The target is a polyketide cyclase/dehydrase, or possibly one domain of it.

Target sequence: MWTKSHTVITKEATKEQMWKLFTDVNNWHVWNNEIEFAKLEGKFEAGNHYLIQPRNGRTVKVKLIKVVENRQCLELGEFPLAKMYYEHIIEETPDGLKITSTITMTGLLSFLWVQLVVRKIASTMASHVQEQIKVASKLLV

Starting minibinder sequence: SSEEKIEKVLELLRESAKTDPDARELLERLESSGSSAGRDFLASAASLLAANESDDDDDFDDLVDAFYDVTDDFIFEVFFDD

Backbone model:
């Protein structure tokens, strides 16, 4: 099992602004220049999925495993003999809005997929969250 | 060489096997198997690592597709009888 986590506390955006941005799949390419397109199939609910195509990459399917409005989203990407879990947790705290993003890799081939793909995804977590905060802070909710 | 690239994959696997029971099981199955499926799996994984290091995007996607096929064959042979 391989895991990486990133936490930030911000006063720039509200819980509802961040959640609106996290669930607005079809517009993720607007703030994330590493995404060619993303498309939500159905509602942003557990049991549904979205498609995402990274720039210069293949389209992948991401399953929504757990969705608790304004609080938590757990996503699953499947690789050959490996699973990548991506989790966002949003918590209001006295110091601001705490946003925790966690990648967890499991499976027989997780060591390989970490080297090939997931290490790069993890390396961009901090910059993605900062861009999300900036975009979210301008949203009307 | 392809043998050097395969050894690189095995080095990564051995390092992971120190702390990851899934990697350890995979390593044990690979070491106990003399089948062509295991060798094909290692060769395909090595090709992916080499292509990833060279940033050749066109070859990488084709290699990923081939890796999916080889991995299915390997898993059927090595693990499915458990």
């Amino acid at each position: 099992m391989w895991t990486k986590s990133h936490t930030v506390i911000t006063k720039e955006a509200t819980k509802e602004q961040m959640w609106k941005l996290f669930t607005d799949v079809n517009n993720w390419h607007v703030w994330n220049n590493e995404i060619e397109f993303a498309k939500l199939e159905g509602k942003f609910e557990a049991g549904n999925h979205y498609l995402i195509q990274p720039r210069n990459g293949r389209t992948v399917k991401v399953k929504l495993i757990k969705v608790v409005e304004n609080r938590q989203c757990l996503e699953l990407g499947e690789f050959p003999l490996a699973k990548m879990y991506y989790e966002h947790i949003i918590e209001e705290t006295p110091d601001g809005l705490k946003i925790t993003s966690t990648i967890t890799m499991t499976g027989l081939l997780s060591f390989l997929w970490v080297q090939l793909v997931v290490r790069k995804i993890a390396s961009t977590m901090a910059s993605h969250v900062q861009e999300q905060i900036k975009v979210a802070s301008k949203l009307l909710v | 060489s392809s043998e050097e690239k395969i050894e690189k994959v095995l080095e990564l696997l051995r390092e992971s096997a120190k702390t990851d029971p899934d990697a350890r099981e995979l390593l044990e199955r690979l070491e106990s198997s003399g089948s062509s499926a295991g060798r094909d799996f290692l060769a395909s994984a090595a090709s992916l690592l080499a292509a990833n290091e060279s940033d050749d995007d066109d070859d990488f996607d084709d290699l990923v597709d081939a890796f999916y096929d080889v991995t299915d064959d390997f898993i059927f042979e090595v693990f499915f009888d458990d």

All structures and binding effects here are computed by a model rather than measured.

What happens when the binder's leucine 49 is changed to valine?

Result: The substitution is predicted to be neutral. In the binder's third helix, the shorter valine rests against target Leu116 as leucine does, and binder Asp61 picks up a contact with target Arg58. The starting design remains the baseline.

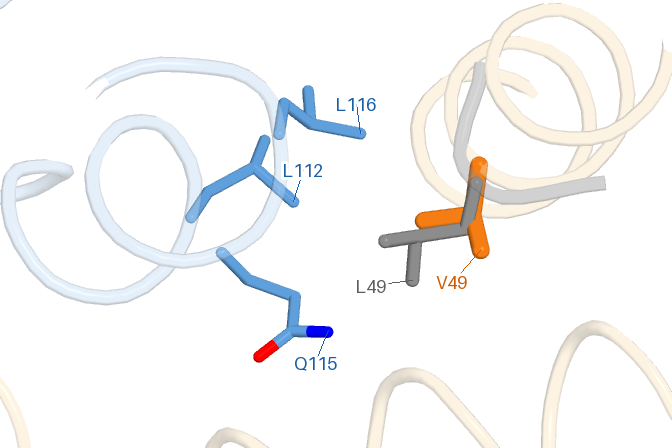
Leucine 49 to valine near target Leu112, Gln115 and Leu116, with the old side chain gray, the new one orange and target residues blue. Throughout, dashed lines are the polar contacts of just the one model drawn; the text follows the consensus of the predictions, so the two can differ.

What if leucine 49 to valine is paired with threonine 71 to alanine, in the fourth helix?

Result: Predicted affinity is about the same. Val49 now only grazes target Leu112 and Leu116. Thr71 lightly touches target Leu81 and Leu109, and alanine keeps only the touch on Leu109, so there seems to be little to lose here. Neither substitution is kept.

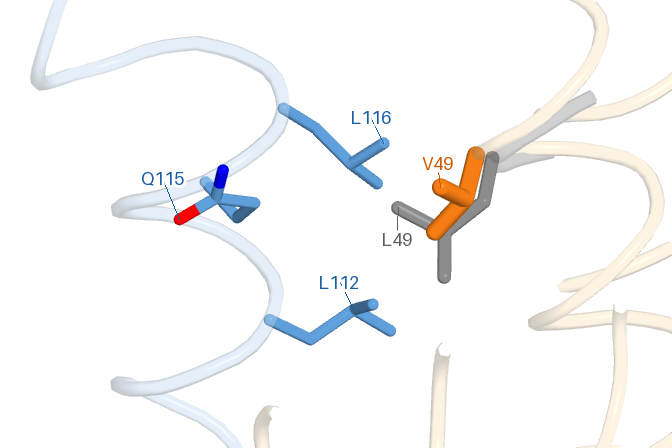
Leucine 49 to valine, with target Leu112, Gln115 and Leu116.

How does the binder fare with asparagine 52 to serine and phenylalanine 79 to leucine?

Result: By the model, it is about as likely to bind as before. Ser52, in the third helix, preserves the contact with target Leu116, while Leu79, in the fourth, hardly reaches the target Leu108 that phenylalanine leans on. Binder Leu26 also loses Leu108, and binder Asp61 gains target Arg58. The baseline stands.

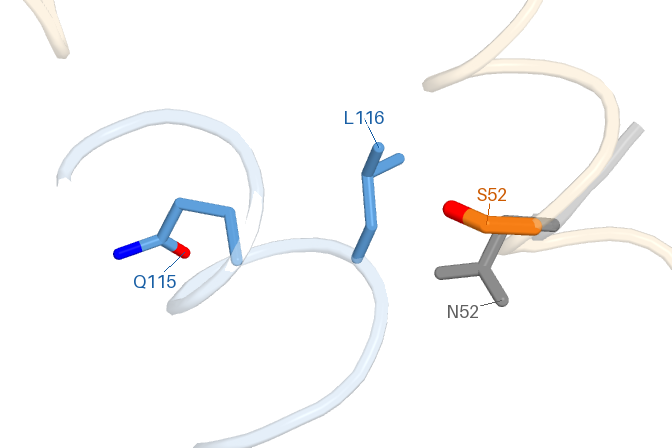
Asparagine 52 to serine, with target Gln115 and Leu116.

What comes of serine 16 to glutamine in the first helix, together with aspartate 22 to asparagine in the second?

Result: The pair is predicted to improve binding. Gln16 keeps serine's contact with target Phe111, and Asn22 stays on target Leu108 but leaves Gly107. The binder also shifts: its Ala23 meets Phe111, its Phe41 moves from target Leu109 to Leu112, and its Asn52 gains a hydrogen bond to the backbone of target Gln115. Binder Asp20 loses its hydrogen bond to target Met1, and binder Leu26 comes off Leu108.

Removing a charge beside a nonpolar patch may help, but the two effects cannot be separated. Both substitutions enter the baseline.

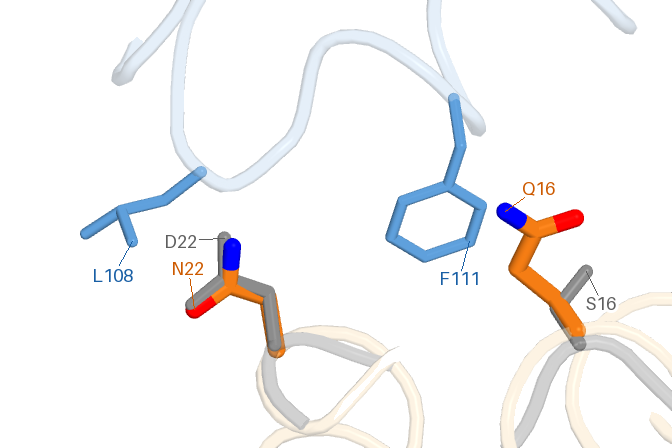
Serine 16 to glutamine and aspartate 22 to asparagine, with target Leu108 and Phe111 and the old binder laid onto the new pose.

What about asparagine 52 to isoleucine?

Result: Predicted affinity is lower, and the model cannot place the binder reliably. In the baseline, Asn52 hydrogen-bonds to the backbone of target Gln115 and Leu116 and lies against Lys120. Isoleucine's side chain cannot form such bonds, which may explain the loss. Serine, tolerated earlier, is at least polar. Asparagine stays.

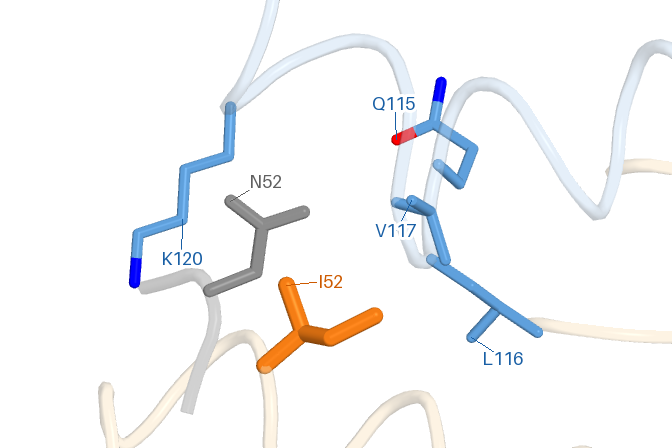
Asparagine 52 to isoleucine, with target Gln115, Leu116, Val117 and Lys120.

What does aspartate 72 to leucine do in the fourth helix?

Result: This candidate is predicted to bind more tightly. Aspartate only brushes target Pro80, whereas leucine settles against it. Proline's ring is nonpolar, so a hydrocarbon side chain is plausibly a better neighbor than a carboxylate that prefers water. Leu72 joins the baseline.

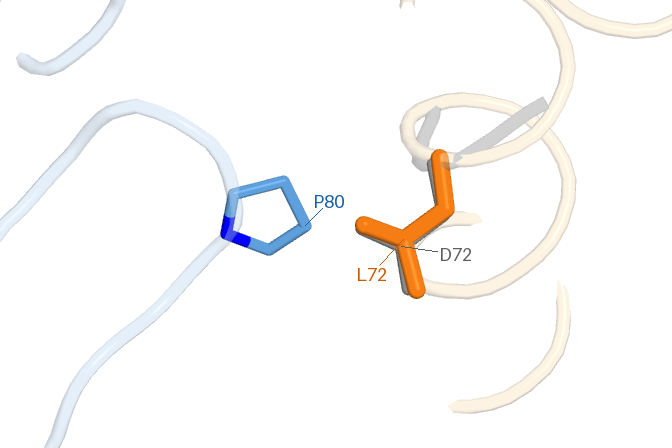
Aspartate 72 to leucine, with target Pro80.

One helical turn away, what is the effect of tyrosine 68 to arginine?

Result: The substitution is predicted to be strongly deleterious. Tyr68 nestles among target Arg58, Phe79, Pro80 and Trp113, and arginine retains only Pro80. The binder shifts, giving up the contacts of its Asn22, Ala23 and Phe41 with target Leu108, Phe111 and Leu112, while several contacts of the starting design return. A flexible cation probably fills this largely aromatic site poorly, and Arg58 may repel it. Tyrosine is retained.

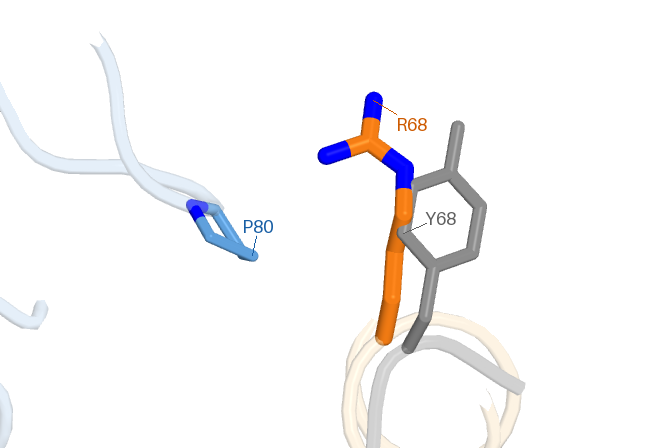
Tyrosine 68 to arginine, with target Pro80 and the old binder laid onto the new pose.

What follows from leucine 26 to alanine in the second helix?

Result: The candidate is less likely to bind, by the model. Leu26 skims target Leu109, Phe111 and Leu112, but alanine manages only a faint touch on Leu109. Even loose coverage of this hydrophobic patch may count, or leucine may support the binder's own fold. The baseline is unchanged.

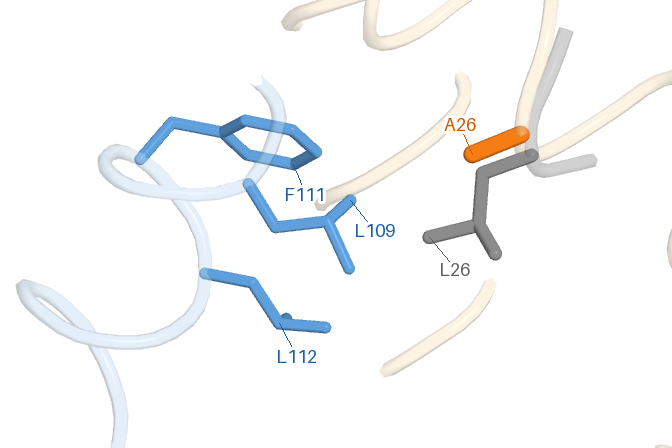
Leucine 26 to alanine, with target Leu109, Phe111 and Leu112.

How does phenylalanine 60 to leucine play out, early in the fourth helix?

Result: It is predicted to impair binding. The phenyl ring spans target Val117 and Lys120, while leucine holds only Lys120, and binder Asp61 loses target Pro54. Both side chains are hydrophobic, so the ring's reach and shape are probably what matter. Phe60 stays.

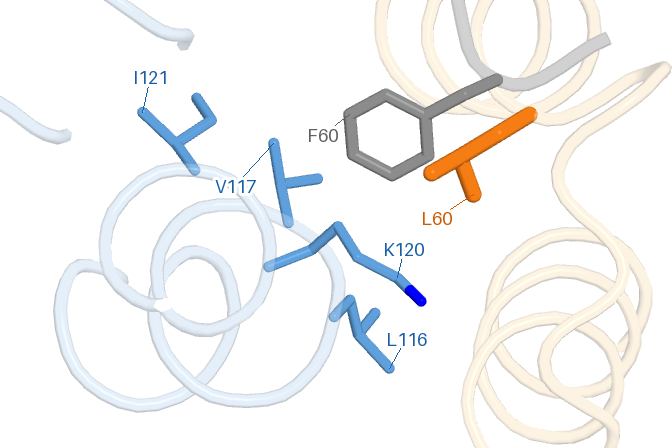
Phenylalanine 60 to leucine, with target Leu116, Val117, Lys120 and Ile121.

Suppose asparagine 22 goes to serine and alanine 45 to arginine?

Result: Predicted affinity is far lower, with no dependable placement of the binder. In the baseline, Asn22 contacts target Leu108, and Ala45, in the third helix, just reaches target Leu116. Arginine may bring too much bulk and charge to that nonpolar spot, but serine could also be responsible. Both are dropped.

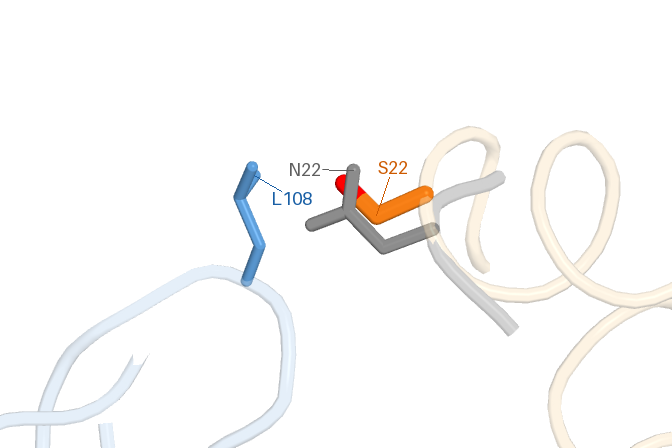
Asparagine 22 to serine, with target Leu108 and the candidate laid onto the baseline's pose.

What happens with leucine 49 to alanine?

Result: The binder is predicted to bind more weakly. Leucine's firm contact with target Leu116 dwindles to a light one, and binder Asn52 loses its hydrogen bond to that residue's backbone. Since valine is tolerated earlier, a lone methyl group may be too little to support this part of the interface. Alanine is not kept.

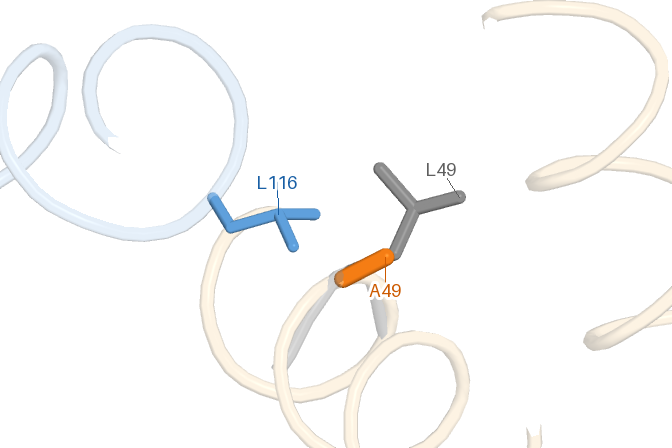
Leucine 49 to alanine, with target Leu116.

And leucine 12 to phenylalanine, in the first helix?

Result: The substitution is predicted to be beneficial. Leu12 has no consistent contact with the target in this baseline, but phenylalanine reaches target Phe111, Leu112 and Gln115. The larger ring appears to bridge a gap and cover nonpolar surface on the target's helix. Phe12 is carried forward.

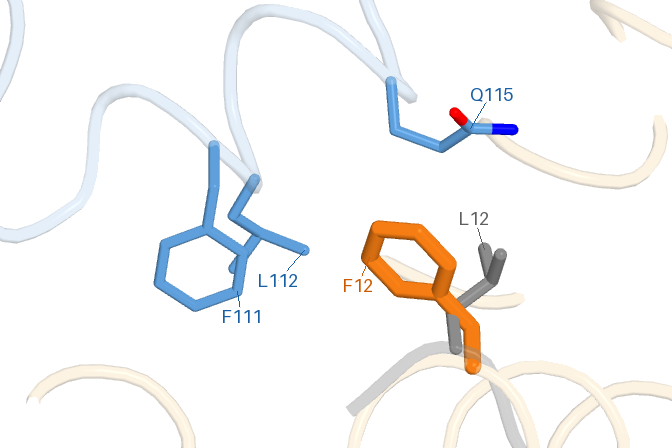
Leucine 12 to phenylalanine, with target Phe111, Leu112 and Gln115.

What does leucine 49 to valine do on the present baseline?

Result: Now the candidate is more likely to bind, by the model. Valine touches target Leu116 more lightly than leucine does, while binder Asp62 gains a backbone-to-backbone hydrogen bond with target Asn56. The local contact does not explain the gain, since alanine also loosens it. An intermediate size may let the binder settle differently. Val49 enters the baseline, showing that a substitution's effect can depend on the rest of the design.

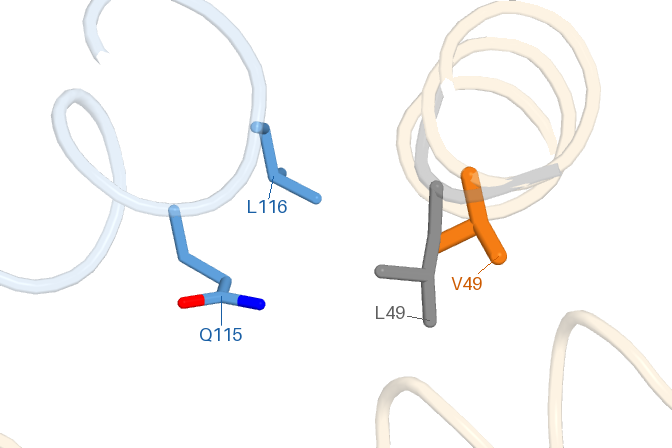
Leucine 49 to valine, with target Gln115 and Leu116.

What is the effect of threonine 71 to serine?

Result: The candidate is predicted to bind much more weakly, and its position on the target becomes uncertain. Thr71 now sits against target Pro80, and serine lacks its methyl group. Yet alanine is tolerated in an early candidate where this position makes only light contacts. The methyl may matter only in the present arrangement, or serine may weaken the helix. Threonine stays.

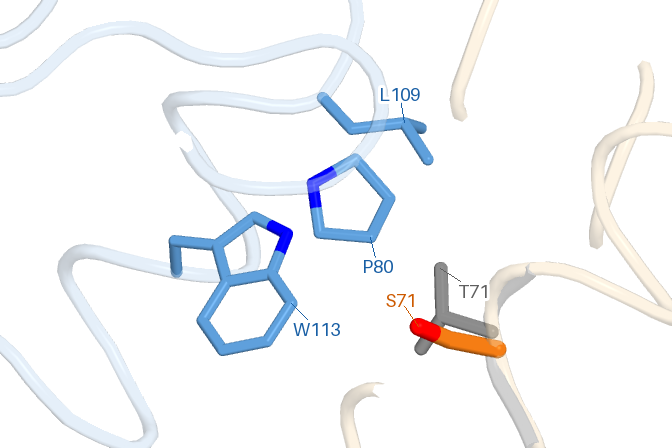
Threonine 71 to serine, with target Pro80, Leu109 and Trp113 and the candidate laid onto the baseline's pose.

How does tyrosine 68 to arginine fare in this background?

Result: It is again predicted to impair binding severely, this time leaving no trustworthy bound structure. Tyr68 still contacts target Arg58, Phe79, Pro80 and Trp113, and the intervening substitutions apparently cannot compensate for its removal. The baseline holds.

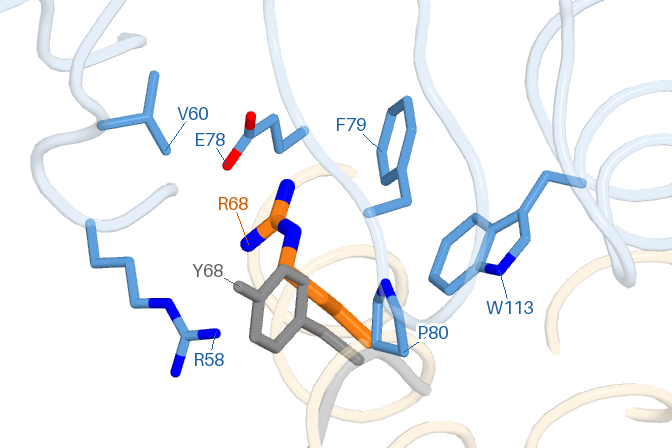
Tyrosine 68 to arginine, with target Arg58, Phe79, Pro80 and Trp113 and the candidate laid onto the baseline's pose.

What about phenylalanine 60 to tyrosine, combined with tyrosine 68 to lysine?

Result: By the model, this binder is far less likely to bind, and it cannot be docked with confidence. Tyr60 adds a hydroxyl to the ring that covers target Val117 and Lys120, while Lys68 replaces the ring beside target Trp113 with a cation. The arginine candidates make lysine the likelier cause, though Tyr60 is not tested alone. Neither is adopted.

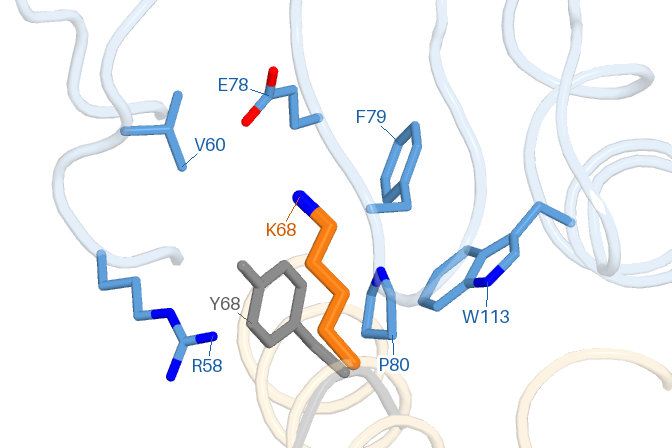
Tyrosine 68 to lysine, with target Arg58, Phe79, Pro80 and Trp113 and the candidate laid onto the baseline's pose.

What comes of leucine 26 to phenylalanine along with phenylalanine 79 to leucine?

Result: Predicted affinity is higher. Phe26 makes a solid contact with target Leu109 in place of leucine's glancing ones, while neither residue at binder position 79 consistently touches the target. Binder Ile75 also gains Leu109, although binder Phe12, Leu13 and Tyr68 lose their respective contacts with target Leu112, Phe111 and Arg58. Better coverage of Leu109 would fit the earlier result with Ala26, but the credit cannot be assigned to either substitution alone. Both are kept.

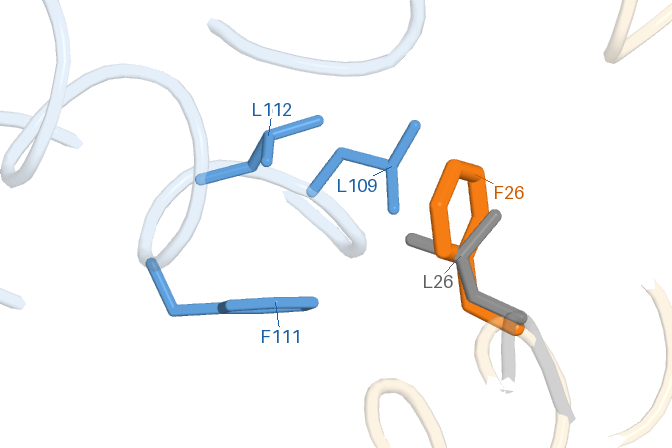
Leucine 26 to phenylalanine, with target Leu109, Phe111 and Leu112.

This candidate is the best overall, with a confidently modelled interface and a predicted affinity far above that of the starting design. It carries Phe12, Gln16, Asn22, Phe26, Val49, Leu72 and Leu79.

Final sequence: SSEEKIEKVLEFLREQAKTDPNAREFLERLESSGSSAGRDFLASAASLVAANESDDDDDFDDLVDAFYDVTLDFIFEVLFDD

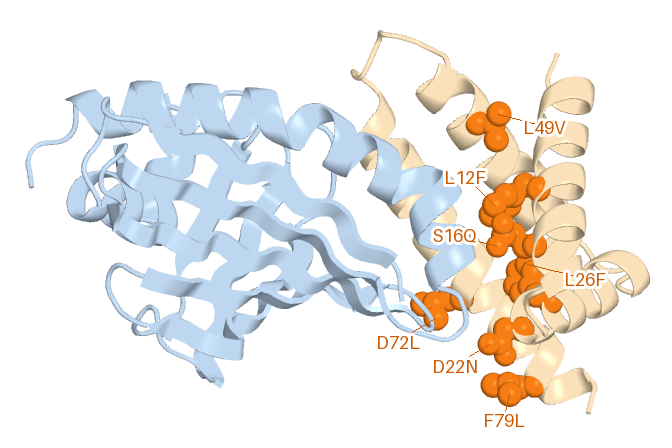
The final complex, with the target pale blue, the binder pale orange and the side chains that differ from the start as orange spheres.

The predictions favor a binder that covers the target's nonpolar surface with well-fitted side chains. Aromatic rings suit binder position 68 against target Phe79, Pro80 and Trp113, position 60 against Val117 and Lys120, position 12 against Phe111, and probably position 26 against Leu109. Leucine at binder position 72 covers target Pro80, with threonine at 71 beside Trp113 and a medium-sized valine at 49 near Leu116. Binder Phe41, Leu48, Val64, Phe67 and Ile75 complete this surface, though none is varied.

Polar contacts accompany the packing. The model favors asparagine at binder position 52, hydrogen-bonded to the backbone of target Leu116, and retains the pair Gln16 and Asn22. It also places the binder's untested Asp65 and Asp69 in salt bridges with target Arg58, and Asp57 with target Lys120.

The predictions argue against a positive charge at binder position 68, isoleucine at 52, leucine at 60, serine at 71, alanine at 26 or 49, and the combination of Ser22 with Arg45.